Biochemist: The target is a bacterial mRNA interferase toxin of the RelE/StbE family, from a type II toxin-antitoxin system: MTDFRIFETDQFQEDLKQIARSGMPKILHKLSEYVYPQLRSNPATGANIKRLKGQYSDLWRYRIGAWRFFYRIDEKSRVVSMVTAVHRSSPY

The starting nanobody is: EVQLVESGGGLVQPGGSLTLSCAASGFDIEDFYMAWYRQAPGKKRELVAGINLDGSANYADSVKGRFTISRDNAKNSVYLQMNSLRAEDTAVYYCAAKLEIRGYPGPGIYWGQGTLVTVSS

Folding the sequences together gives this model.
Amino acid sequence: MTDFRIFETDQFQEDLKQIARSGMPKILHKLSEYVYPQLRSNPATGANIKRLKGQYSDLWRYRIGAWRFFYRIDEKSRVVSMVTAVHRSSPY
Amino acid sequence: EVQLVESGGGLVQPGGSLTLSCAASGFDIEDFYMAWYRQAPGKKRELVAGINLDGSANYADSVKGRFTISRDNAKNSVYLQMNSLRAEDTAVYYCAAKLEIRGYPGPGIYWGQGTLVTVSS
């Protein structure tokens, strides 16, 4: 089975730049070393993975440490599109 | 179907206490910032208290030290403990759920129907 490709949206790239300027840049290494390999292999299944419900039901989220990475899966094209990153303590 | 259902409102004397509850269905609150807003007659709806995914909370200055927001993700519920109530706290209280997803066109905020709190002597 062919691995999924990761596509980072413009918004997600802006989120990563903000993380890099923050006091919490270590999550960027975890993204590349743990999150992306899992999403390339199987983006729909894992202890850290959940599909959202309701009007967000086309979104998935990967939870690692204090971070949630939201993404979409295109099964036909086998692309995982990274949408945004959210810290669990972030203000609303 | 997404729902937020508030309960626990009522009539209470100044200095009294009430606990508001908000039960969510159709989605899991664990991924959402949860909040209580209130709207008094003739006034704009205002934020009362909010609670982040990690349980850290923020409060309007007018309620600090008197109100406590909490969440129970296992019960899919959010609470507002209101102590030392004053006449100025009289309002309809609304539960809200927000998930900020930039670059994704979603509903923004889910709202409950509200529960009335009346504080009068």

Where do they meet?

Structural biologist: With each chain numbered sequentially, the binder's acidic CDR1 faces target Lys50, Lys53, Arg61, Arg63 and Arg68. CDR2 lies against target loop residues Arg88 and Ser89. CDR3 covers target Tyr56, Leu59 and Phe70 and reaches the helical Gln11 and Asp15. All the structures are predicted, and the binding outcomes are computed from their interfaces rather than measured.

Biochemist: What does R102L+I109E do in CDR3?

Structural biologist: Predicted affinity is lower, so the start remains the parent sequence. Leu102 still rests on target Gln11 but lacks arginine's salt bridge to Asp15. Glu109 only grazes target Tyr56, where isoleucine has no steady partner. The lost bridge may matter, but this design cannot separate the mutations.

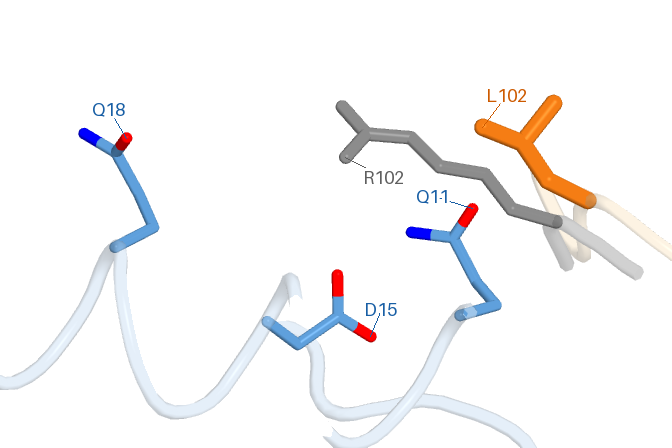
R102L beside target Gln11, Asp15 and Gln18, with the old side chain gray, the new one orange and target residues blue. Only one of the repeated predictions is pictured each time, with dashes for its possible hydrogen bonds; the text goes by what most predictions agree on, which may be fewer bonds.

Biochemist: And D54G in CDR2?

Structural biologist: It is a better predicted binder and becomes the parent sequence. Binder Gly54 keeps the backbone hydrogen bond to target Arg88 while giving up aspartate's packing against Arg88 and Ser89. Fewer contacts hardly explain a gain, though glycine's flexibility may ease the turn.

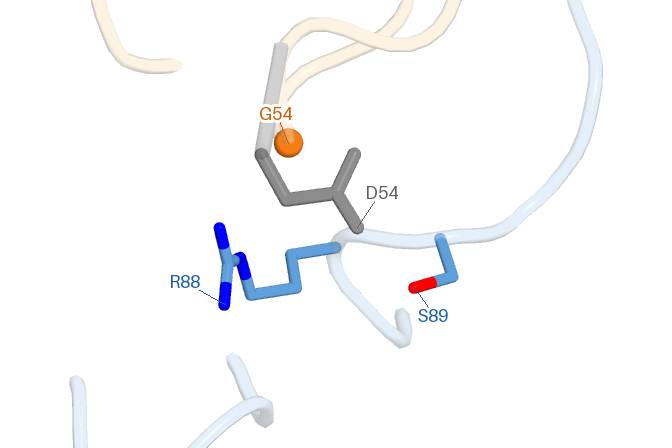
D54G beside target Arg88 and Ser89.

Biochemist: What about K98M+R102L?

Structural biologist: The pair is predicted to impair binding and is dropped. Met98 lies against target Tyr92, which lysine only brushes, and residue 102 touches target Gln11 before and after. These contacts leave the decline unexplained.

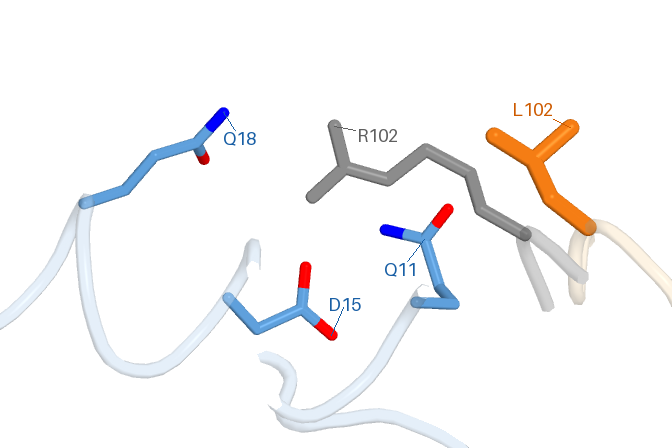
R102L near target Gln11, Asp15 and Gln18.

Biochemist: How does D31K in CDR1 fare?

Structural biologist: Predicted affinity is far lower, so Asp31 stays. It forms salt bridges with target Arg61 and Arg68, and lysine would probably be repelled there. The variant cannot be placed reliably on the target, so its contacts are unknown.

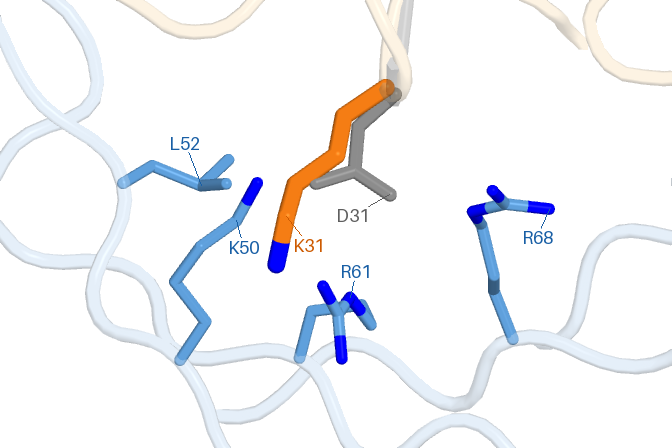
D31K laid onto the earlier design's pose, near target Lys50, Arg61 and Arg68.

Biochemist: And L99S in CDR3?

Structural biologist: The modelled interface improves, and the mutation is kept. Leu99 packs against target Tyr56 and Phe70, with a backbone hydrogen bond to Tyr56. Serine leaves Phe70 but still touches and hydrogen-bonds to Tyr56, while binder Gly26 and Tyr33 gain bonds to the target backbone. A smaller residue may let the neighbouring loops settle closer.

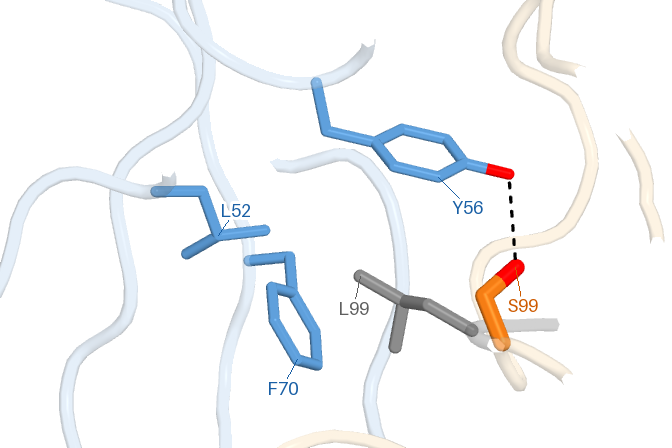
L99S beside target Leu52, Tyr56 and Phe70.

Biochemist: What happens with Y33F in CDR1?

Structural biologist: Predicted affinity is about the same, and the parent sequence keeps tyrosine. Either ring lies along target Ser90, Pro91 and Tyr92. Tyrosine's hydrogen bonds to that backbone disappear, but binder Asn52 gains one to Ser90, perhaps compensating.

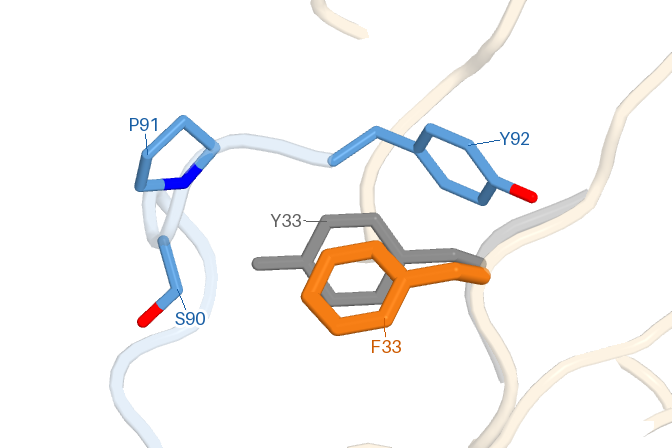
Y33F beside target Ser90, Pro91 and Tyr92.

Biochemist: And Y104K in CDR3?

Structural biologist: It is a far poorer predicted binder and is discarded. Tyr104 nestles against target Tyr56, Leu59, Arg72 and Val83 and hydrogen-bonds to Asp58. Lysine makes a salt bridge with Asp58, but loses the Arg72 and Val83 packing and brings its positive charge near Arg72. Those costs appear to outweigh the bridge.

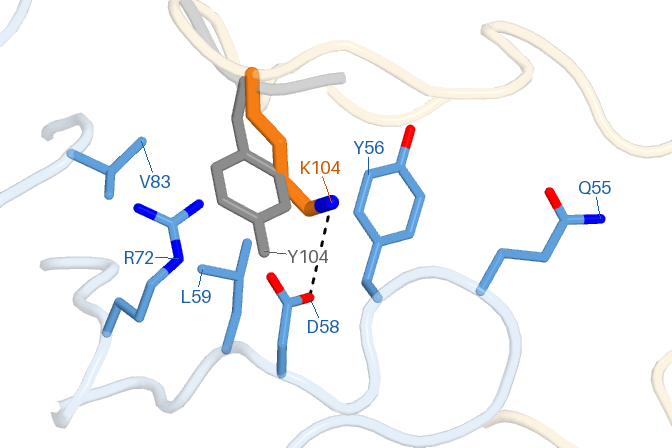
Y104K among target Tyr56, Asp58, Leu59, Arg72 and Val83.

Biochemist: What about D31E+R102V?

Structural biologist: The modelled interface deteriorates, so neither is kept. Glu31 preserves the salt bridges to target Arg61 and Arg68 but loses the one to Lys50. Val102 gains a backbone hydrogen bond to target Thr84, but lacks arginine's links to Asp15 and the Ala85 backbone. Either mutation could contribute.

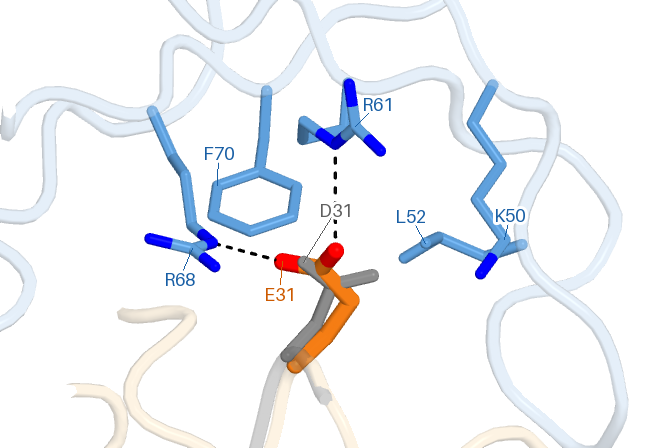
D31E near target Lys50, Arg61 and Arg68.

Biochemist: How about D28N+E100L, spanning CDR1 and CDR3?

Structural biologist: Predicted affinity is higher, and both join the parent sequence. Asn28 gives up salt bridges to target Lys50 and Lys53 and merely skims Lys53. Leu100 keeps glutamate's contact with target Val86 and adds Tyr92. A nonpolar side chain plausibly suits those neighbours, though neither mutation is seen alone.

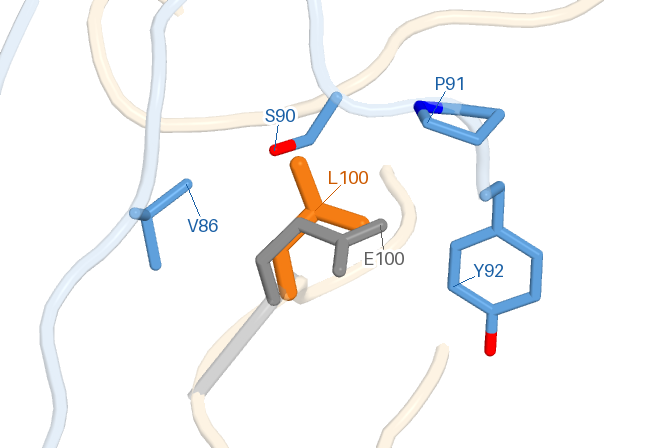
E100L beside target Val86, Pro91 and Tyr92.

Biochemist: And Y110L in CDR3?

Structural biologist: The modelled interface is essentially as good as before, and Tyr110 stays. Leucine loses tyrosine's packing and hydrogen bond with target Gln55, while binder Val2 picks up target Gly54. Those tyrosine contacts seem dispensable.

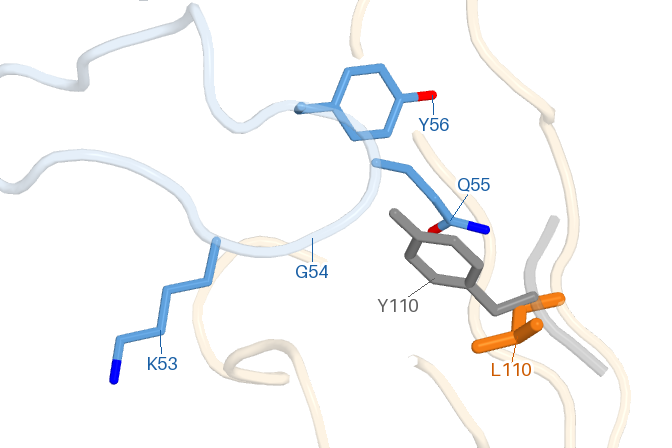
Y110L near target Gly54, Gln55 and Tyr56.

Biochemist: What does L53R do in CDR2?

Structural biologist: It is predicted to impair binding severely and is set aside. Leu53 packs against target Arg68 and Arg88, with a backbone hydrogen bond to Arg88. Another arginine there would probably meet repulsion, although the variant has no trustworthy pose to show it.

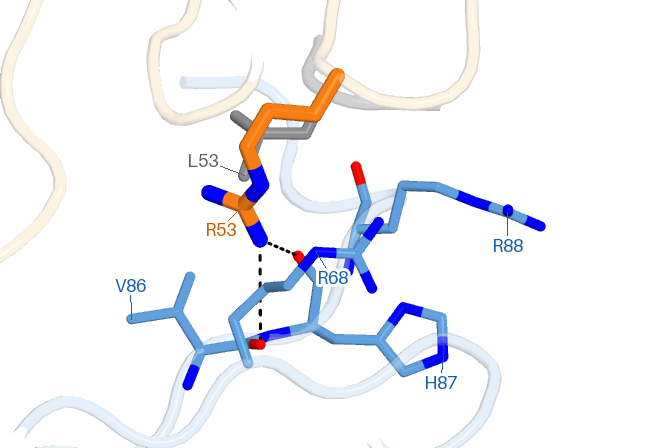
L53R near target Arg68, Val86 and Arg88.

Biochemist: And L53Q+L100V?

Structural biologist: Predicted affinity is much lower, so both leucines stay. Gln53 still touches target Arg88 but loses that backbone bond and the Arg68 packing. Binder Glu30 and Asp31 also lose their bonds to Arg68. Val100 keeps target Val86 and trades Tyr92 for Phe70. Disruption around Arg68 is a plausible cause, but it cannot be assigned to one mutation.

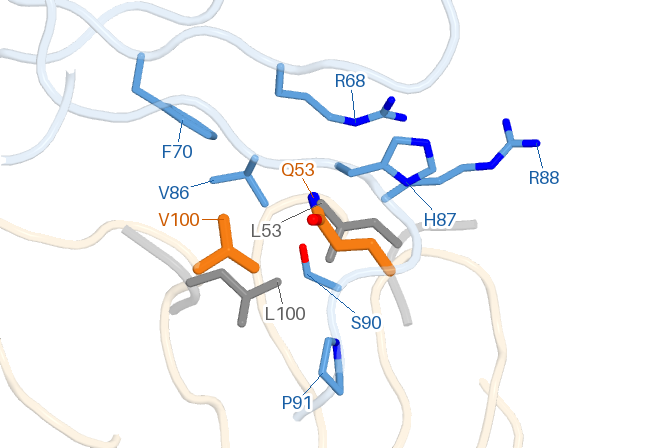
L53Q+L100V among target Arg68, Phe70, Val86 and Arg88.

Biochemist: How does R102K fare?

Structural biologist: It is a comparable predicted binder, and the parent sequence is unchanged. Lysine retains the packing against target Gln11 and the salt bridge to Asp15. Arginine's additional hydrogen bonds to target Thr84 and Ala85 are lost, apparently at little cost.

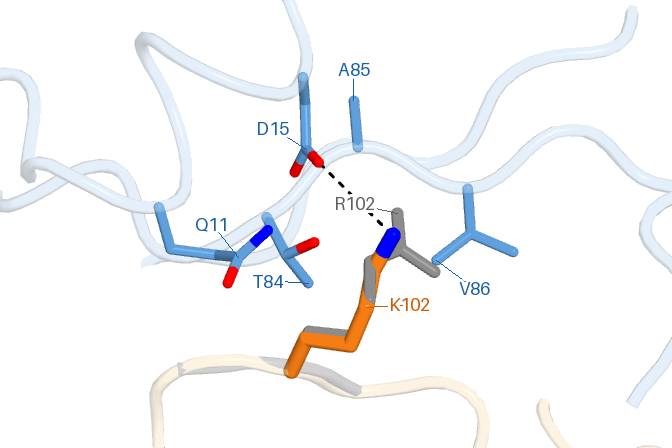
R102K beside target Gln11, Asp15, Thr84 and Ala85.

Biochemist: And R102V by itself?

Structural biologist: It is a poorer predicted binder, so Arg102 remains. Valine touches target Gln11 and bonds to Thr84 through its backbone, but the Asp15 and Ala85 links go, as does binder Ile101's packing against Thr84. Set beside lysine, this suggests that a long, positive side chain reaching Asp15 is what counts.

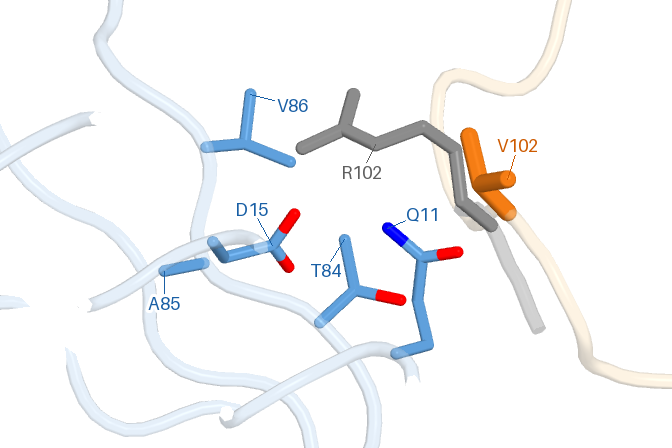
R102V beside target Gln11, Asp15, Thr84 and Ala85.

Biochemist: What about K98I+R102Y?

Structural biologist: Predicted affinity is far lower, and the pair is dropped. It replaces Lys98, which rests on target Tyr92, along with the arginine paired with target Asp15. No dependable pose emerges, so neither the new contacts nor each mutation's share is known.

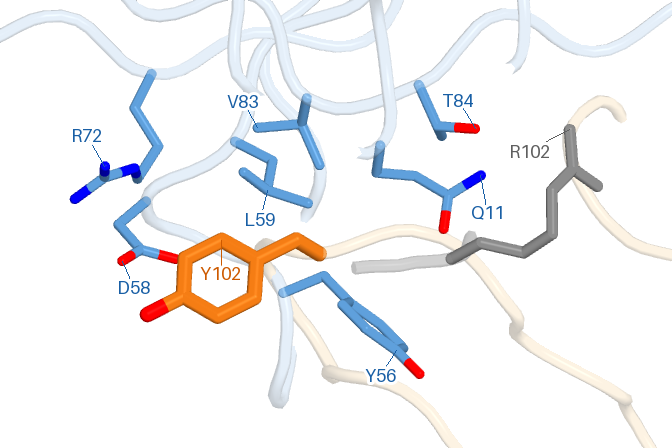
R102Y laid onto the earlier design's pose, near target Gln11, Tyr56, Arg72 and Thr84.

Biochemist: And G54D in CDR2?

Structural biologist: The modelled interface deteriorates, so glycine stays. Aspartate keeps the backbone bond to target Arg88 and restores packing against Arg88 and Ser89, while binder Glu30 loses its backbone bond to target Arg68. As with D54G, the turn may simply sit better with glycine.

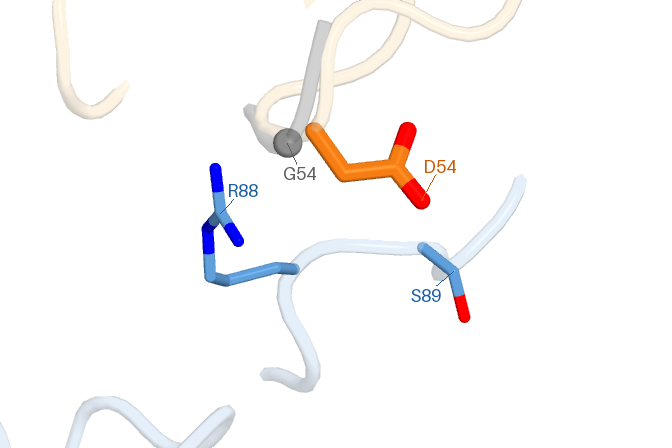
G54D beside target Arg88 and Ser89.

Biochemist: Which design comes out best overall?

Structural biologist: The one carrying D28N+D54G+L99S+E100L, a far better predicted binder than the start, with a confidently modelled interface: EVQLVESGGGLVQPGGSLTLSCAASGFNIEDFYMAWYRQAPGKKRELVAGINLGGSANYADSVKGRFTISRDNAKNSVYLQMNSLRAEDTAVYYCAAKSLIRGYPGPGIYWGQGTLVTVSS

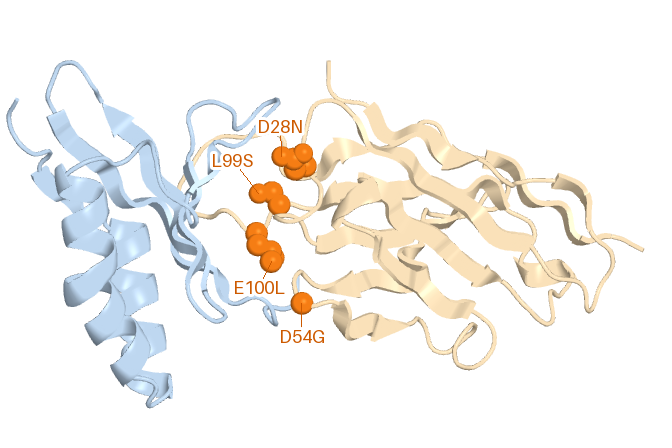
The final complex, with the target pale blue, the binder pale orange and side chains that differ from the start as orange spheres.

Biochemist: So what does this target want from a binder?

Structural biologist: The predictions favor an acidic residue at binder position 31, facing target Arg61 and Arg68. In CDR2 they favor leucine at 53, against target Arg68 and Arg88, followed by glycine at 54. In CDR3 they favor a small, polar serine at 99 beside target Tyr56, arginine or lysine at 102 for Asp15, and tyrosine at 104 to combine packing with a bond to Asp58. Leucine at 100 appears to suit target Val86 and Tyr92, though its support comes jointly with binder Asn28. Binder positions 33 and 110 tolerate phenylalanine and leucine, respectively.

They disfavor removing the positive charge at binder position 102, and above all placing one at 31, 53 or 104, next to the target's own arginines.